# Editing a minibinder against a PadR family regulator

A tyrosine juts from a helix of the target, a PadR family transcriptional regulator, offering a binder both an aromatic face and a hydrogen-bonding hydroxyl. Nearby lie a largely nonpolar helical patch and a loop rich in positive charge.

Target sequence: MNRNPQLPLTETVYYILLALIEPAHGYVIMSRVEAMSDGAVRLAPGTLYGALENLVKQRLIVRVESPDPRRKVYVITQEGYATLAQDAERMSHMVRIFEQTRGGAQHS

The starting design, an 84-residue helical minibinder: MSKEEEFYELAEDLIEIAGEYGKEGKDLKKALKEYVKARKEIKDSGDKEYQKAKKEAKDALKMFMIAWDADEKENKRLMELIEQ

Folding the sequences together gives this model.
Amino acid sequence: MNRNPQLPLTETVYYILLALIEPAHGYVIMSRVEAMSDGAVRLAPGTLYGALENLVKQRLIVRVESPDPRRKVYVITQEGYATLAQDAERMSHMVRIFEQTRGGAQHS
Amino acid sequence: MSKEEEFYELAEDLIEIAGEYGKEGKDLKKALKEYVKARKEIKDSGDKEYQKAKKEAKDALKMFMIAWDADEKENKRLMELIEQ
């Protein structure tokens, strides 16, 4: 069967999904992404708006209820988490290969 | 009603209620007030201050719309009027 067609994730989407492992709203999402990426990813509002719409359409995140029903709160779905985990596993393999190659793990 | 009159009506209505909506609402109120002021006082739309106020209002409105499900039709229309 085909590999997950949503992989590889863009860096932006990767960090947004990470930020939404726990429920979050607007400004919190932006803040988490910036913090998790050590400032490398700083989302413009338009970029975040478009990305959230696409992620909802793809069922990778979902809007959840909050005490104020006007408050838009999102969280990662099971499918979103699985996609995120697959991309993390793909990158973990690449890192392992890099370290093995760079470190000369085999001197034979 | 002209697009200009529609802009001011929608903008002033949003300014009036935005403070209810947490940080996103407070940021929007401030940014939109500054843009309304710039739009009334600065004739040259290429002016640096005008363009800065416009960008900040657009960004703040998008952040508000990301965070809050309030007056969606009006806010989308306001965004259209800003981007024209």

All structures and outcomes here were predicted by computation, and none was checked in an experiment. Each round edited the best design so far, the incumbent, and was judged against it.

At the start, the binder's second helix met that tyrosine, Y27. Its third helix lay across the nonpolar patch, and the loop that followed ran beside target R70, R71 and K72.

## Round 1: M to D at position 63

Binder M63, in the third helix, nestled among target G26, Y27, M30 and P45. Replacing it with aspartate was predicted to destabilize the complex. No reliable binding pose emerged, probably because a short, charged side chain is costly to bury in such nonpolar surroundings.

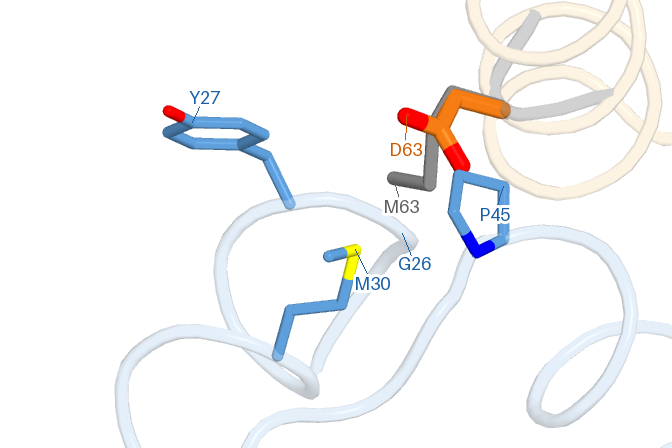
M to D at position 63, overlaid on the earlier pose, with the old side chain gray, the new one orange and target G26, Y27, M30 and P45 blue. These views use one predicted model apiece and draw its polar contacts as dashes; the text counts only contacts that most of the models share.

## Round 2: D to W at position 59

One helical turn away, binder D59 rested against target P45. Tryptophan left predicted stability about the same, so the incumbent stayed. The ring reached target Y27 as well as P45, binder I66 picked up target P45, and binder W68 met target D68. However, binder M63 lost target G26, and the gains and losses may have cancelled.

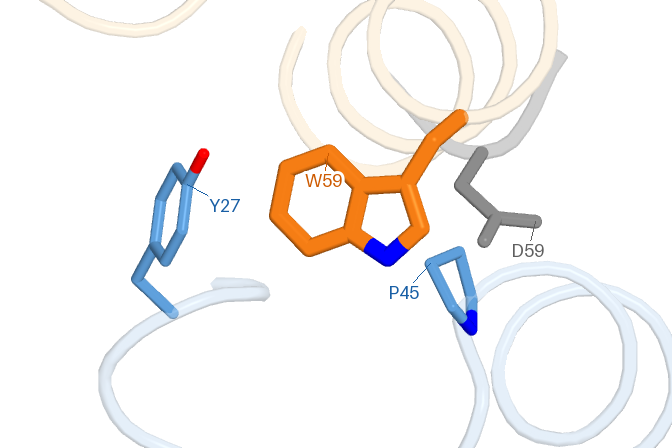
D to W at position 59, beside target Y27 and P45.

## Round 3: I to R at position 66

Binder I66, also in the third helix, sat against target L48, Y49 and L52. Arginine here was predicted to destabilize the complex, and the variant could not be placed with confidence. The leucines and aromatic ring likely offered its charge little compensation for leaving water.

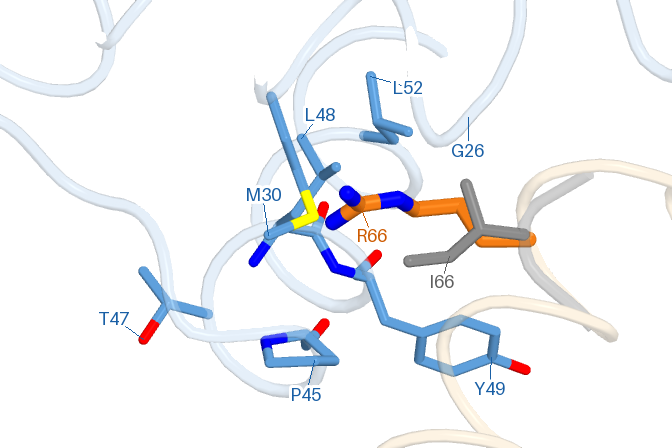
I to R at position 66, overlaid on the earlier pose near target P45, L48, Y49 and L52.

## Round 4: D to N at position 59

This edit swapped binder D59, the neighbour of target P45, for its neutral amide counterpart. The prediction was a less stable complex with no dependable pose. Since tryptophan had removed the same charge harmlessly, charge loss alone was a poor explanation, and the contacts supplied no other.

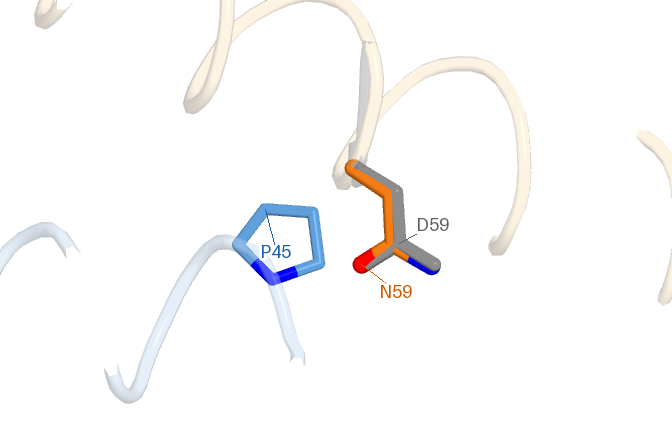
D to N at position 59, overlaid on the earlier pose beside target P45.

## Round 5: D to E at position 69

In the binder's loop, D69 formed a salt bridge with target R63, shared a backbone hydrogen bond with R70 and touched K72. Lengthening it to glutamate was predicted to destabilize the complex. The binding geometry became uncertain, leaving the cause unclear, but preserving the negative charge was evidently not enough.

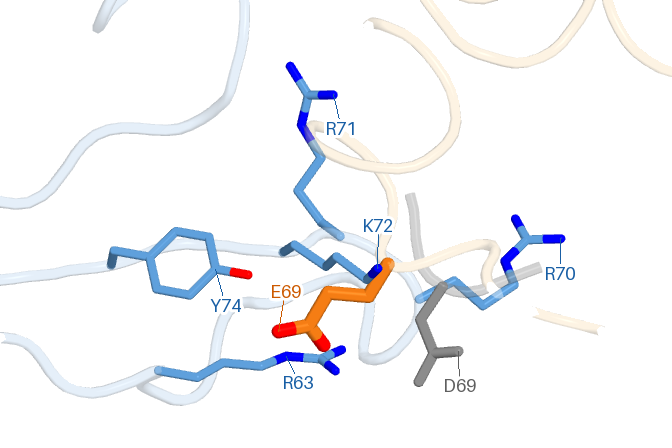
D to E at position 69, overlaid on the earlier pose near target R63, R70 and K72.

## Round 6: Y to R at position 21 and E to N at position 72

Binder Y21, in a loop, leaned on target R70, while binder E72, in the fourth helix, made a salt bridge with target K72. Together, the edits were predicted to destabilize the complex, and no trustworthy pose remained. Adding a positive charge and removing a negative one beside a basic loop could each have hurt, but this round could not separate them.

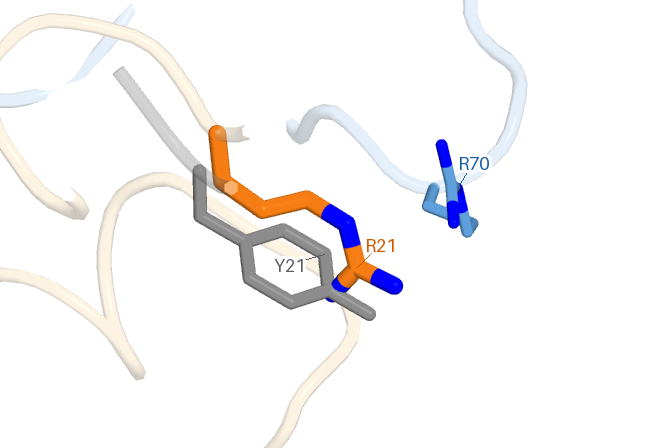
Y to R at position 21, beside target R70.

## Round 7: E to L at position 24 and I to M at position 66

Binder E24, in the second helix, touched target Y27 and formed a salt bridge with R71. Binder I66 lay against target L48, Y49 and L52. The double edit lowered predicted stability and left the pose unresolved. Leucine could not keep the salt bridge, and flexible methionine may have fitted less snugly than branched isoleucine; either might have been responsible.

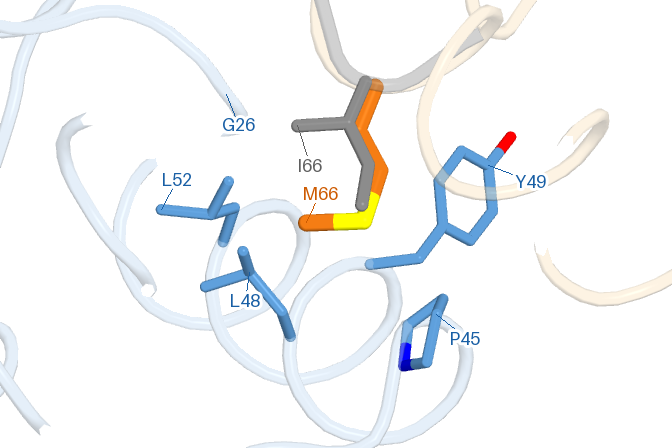
I to M at position 66, overlaid on the earlier pose near target L48, Y49 and L52.

## Round 8: E to K at position 24

Here binder E24 alone was edited, reversing the charge next to target Y27 and R71. Lysine was predicted to destabilize the complex. No convincing arrangement was found, plausibly because an attraction to target R71 had become a repulsion.

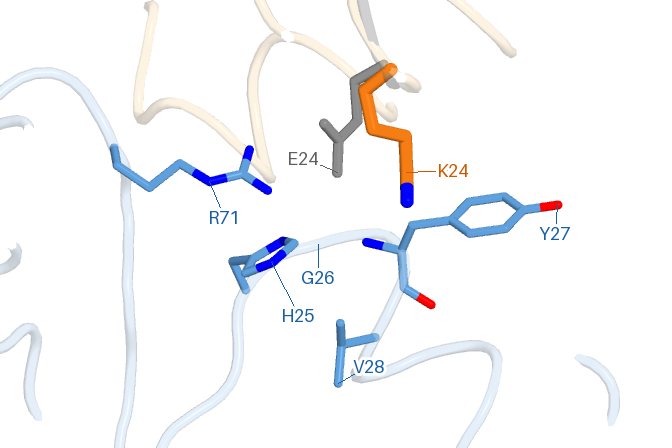
E to K at position 24, overlaid on the earlier pose near target H25, Y27 and R71.

## Round 9: K to A at position 76

Binder K76, in the fourth helix, only grazed target Y49. Trimming it to alanine was predicted to destabilize the complex, and the binder's placement became unreliable. So faint a contact did not explain the result.

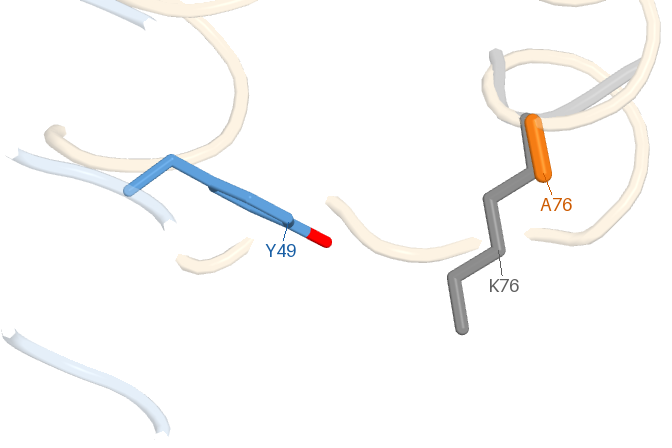
K to A at position 76, overlaid on the earlier pose beside target Y49.

## Round 10: W to G at position 68

The binder's loop residue W68 lay along target R70 and R71. With glycine in its place, the complex was predicted to be less stable and had no well-defined pose. Tryptophan offers arginines a broad aromatic surface, so the edit probably removed useful packing, and it may also have loosened the loop.

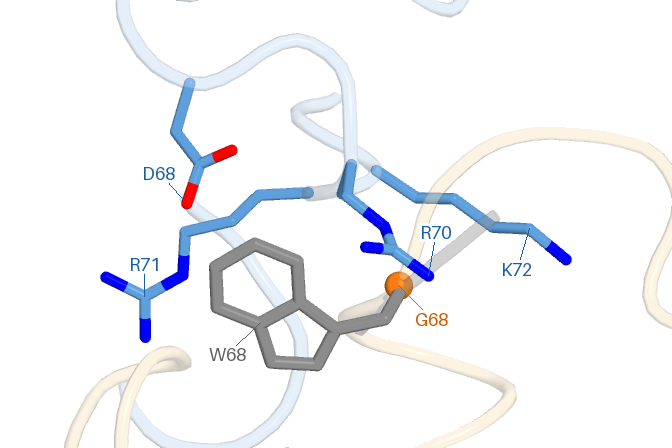
W to G at position 68, with target D68, R70, R71 and K72.

## Round 11: Y to N at position 21

Binder Y21, lying against target R70, became the smaller asparagine. Predicted stability was essentially unchanged, and the edit was not kept. Asparagine only brushed target R70, while binder W68 gained contact with target D68. The ring at position 21 therefore seemed dispensable.

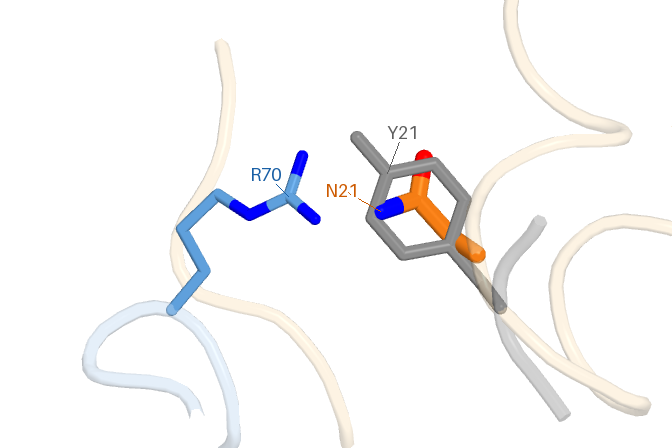
Y to N at position 21, beside target R70.

## Round 12: E to Y at position 24

An aromatic ring replaced binder E24, the partner of target Y27 and R71. This was predicted to destabilize the complex, with no pose firm enough to interpret. Whatever ring stacking tyrosine might have offered apparently could not replace the salt bridge.

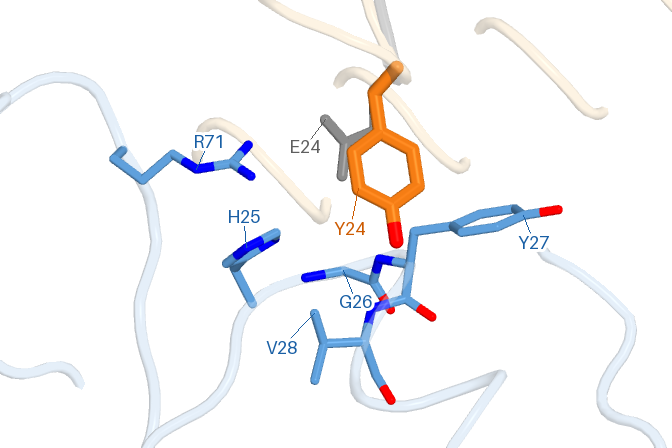
E to Y at position 24, overlaid on the earlier pose near target H25, Y27 and R71.

## Round 13: A to S at position 67

At the end of the third helix, binder A67 shared a backbone hydrogen bond with target K72. Serine was predicted to stabilize the complex, and this variant became the incumbent. The same bond persisted and nothing new appeared, so the contacts did not explain the gain. The hydroxyl may have helped settle the end of the helix.

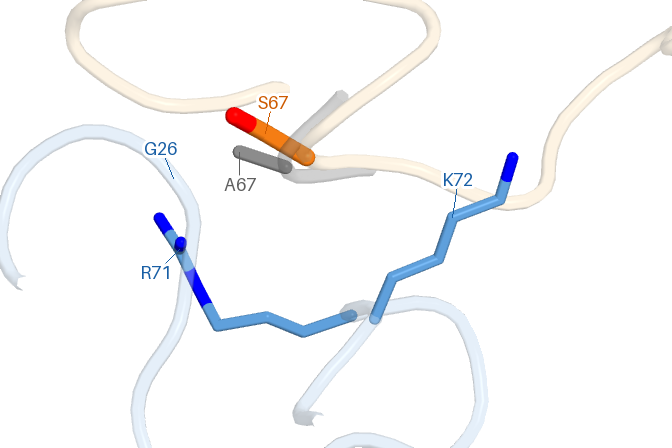
A to S at position 67, with target G26, R71 and K72.

## Round 14: E to L at position 12

Binder E12, in the first helix, had no lasting contact with the target. Leucine made no appreciable difference to predicted stability and was not carried forward. It too stayed clear of the target, which likely explained the indifference, although binder Y21 gained a hydrogen bond to target R70.

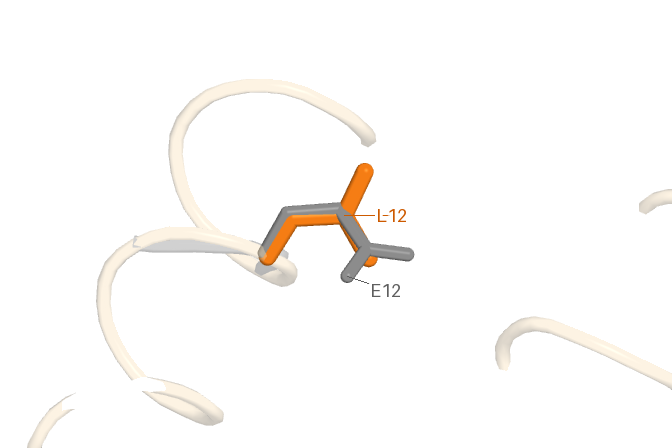
E to L at position 12, with the old binder overlaid on the new pose and no target residue close enough to draw.

## Round 15: E to L at position 72

Binder E72, the salt-bridge partner of target K72, became nonpolar. The edit was predicted to destabilize the complex. Leucine made no consistent target contact, and binder K62 lost touch with target P45 and G26's counterpart at the neighbouring helix start, G46, though binder Y21 gained a hydrogen bond to target R70. The missing charge pair was the likeliest cause, and it may have contributed in round 6 too.

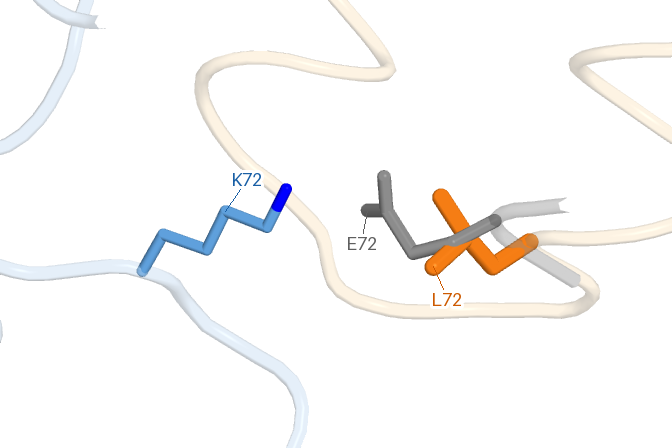
E to L at position 72, beside target K72.

## Round 16: K to E at position 58 and D to Q at position 69

Binder K58, in the third helix, had no regular target partner. Binder D69 paired with target R63 and touched R70 and K72. The combination was predicted to stabilize the complex, so both edits joined S67 in the incumbent.

Binder E58 remained out of contact. Binder Q69 traded the salt bridge for a hydrogen bond to target R63, keeping the backbone bond to R70 and the packing against R70 and K72. Binder I66 gained a backbone hydrogen bond to target Y74. A neutral amide may have suited this spot better than the similarly sized glutamate, or E58 may have improved long-range attraction to the basic site. Neither edit was tested alone.

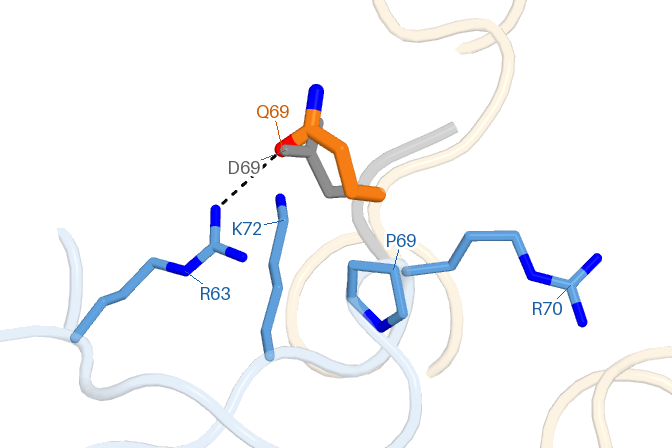
D to Q at position 69, with target R63, P69, R70 and K72.

## Round 17: E to D at position 24

This edit kept the charge of binder E24, beside target Y27 and R71, but shortened it by one carbon. It was predicted to destabilize the complex severely, and no credible pose was obtained. Alongside the other replacements here, this suggested that bridging to target R71 took both negative charge and glutamate's reach.

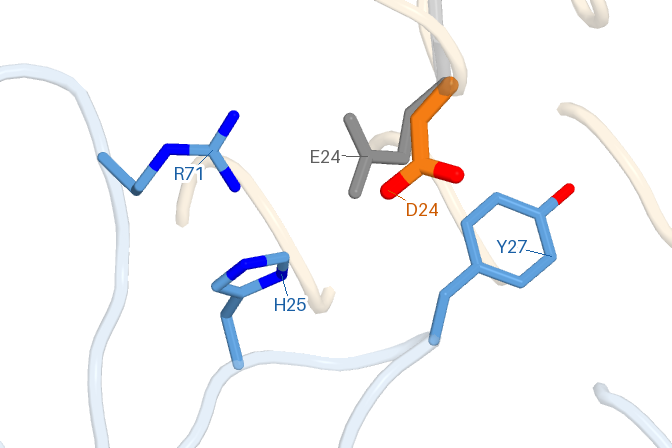
E to D at position 24, overlaid on the earlier pose near target H25, Y27 and R71.

## Round 18: K to Y at position 62

In the incumbent's third helix, K62 lay over target P45, G46 and Y49. Tyrosine was predicted to stabilize the complex greatly and was kept. It touched the same residues, but a rigid ring probably covered the proline, the exposed glycine backbone and the target's tyrosine better than a flexible, charged chain. Elsewhere, binder K76 gained a salt bridge with target E53, while binder I66 lost its backbone bond to target Y74.

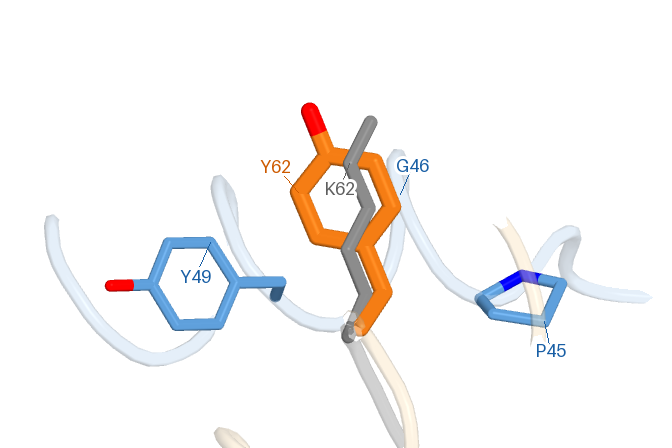
K to Y at position 62, with target P45, G46 and Y49.

## The resulting design

The round 18 design was the best overall: MSKEEEFYELAEDLIEIAGEYGKEGKDLKKALKEYVKARKEIKDSGDKEYQKAKKEAEDALYMFMISWQADEKENKRLMELIEQ

It carried K to E at position 58, K to Y at position 62, A to S at position 67 and D to Q at position 69. Its complex was predicted to be far more stable than the starting one. The interface was modelled with confidence and also included a hydrogen bond from binder D27 to target Y27.

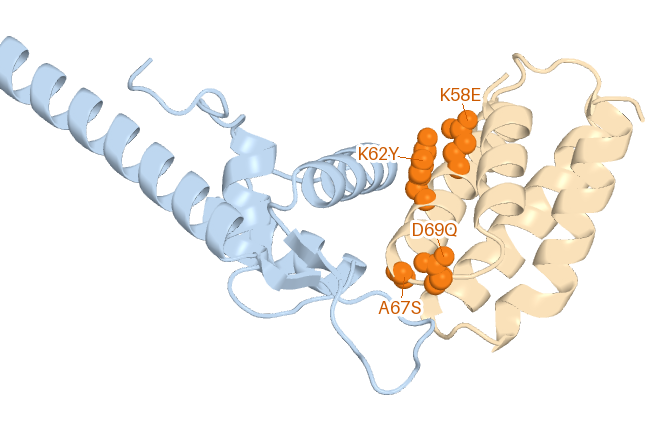
The whole final complex, with the target pale blue, the binder pale orange and side chains that differ from the start as orange spheres.

## What this target wants from a binder

At the centre, the predictions favored nonpolar and aromatic side chains on the binder's third helix: Y62 over target P45, G46 and Y49, M63 against target Y27 and M30, and I66 against target L48, Y49 and L52.

Along the target's basic loop, they favored glutamates at binder positions 24 and 72, paired with target R71 and K72, and tryptophan at 68 against the arginines. Binder S67 and Q69 were the preferred polar residues where the backbones bonded, though Q69 was only assessed together with E58. Binder K76 was worth keeping, and eventually paired with target E53.

The predictions argued against charges at binder positions 63 and 66, shortening E24 or changing its charge, making E72 nonpolar, and stripping back W68 or K76. Binder positions 12, 21 and 59 each tolerated a substantial edit without benefit. Chemical similarity was no guarantee of safety: asparagine at 59, glutamate at 69 and especially aspartate at 24 were all predicted to destabilize the complex.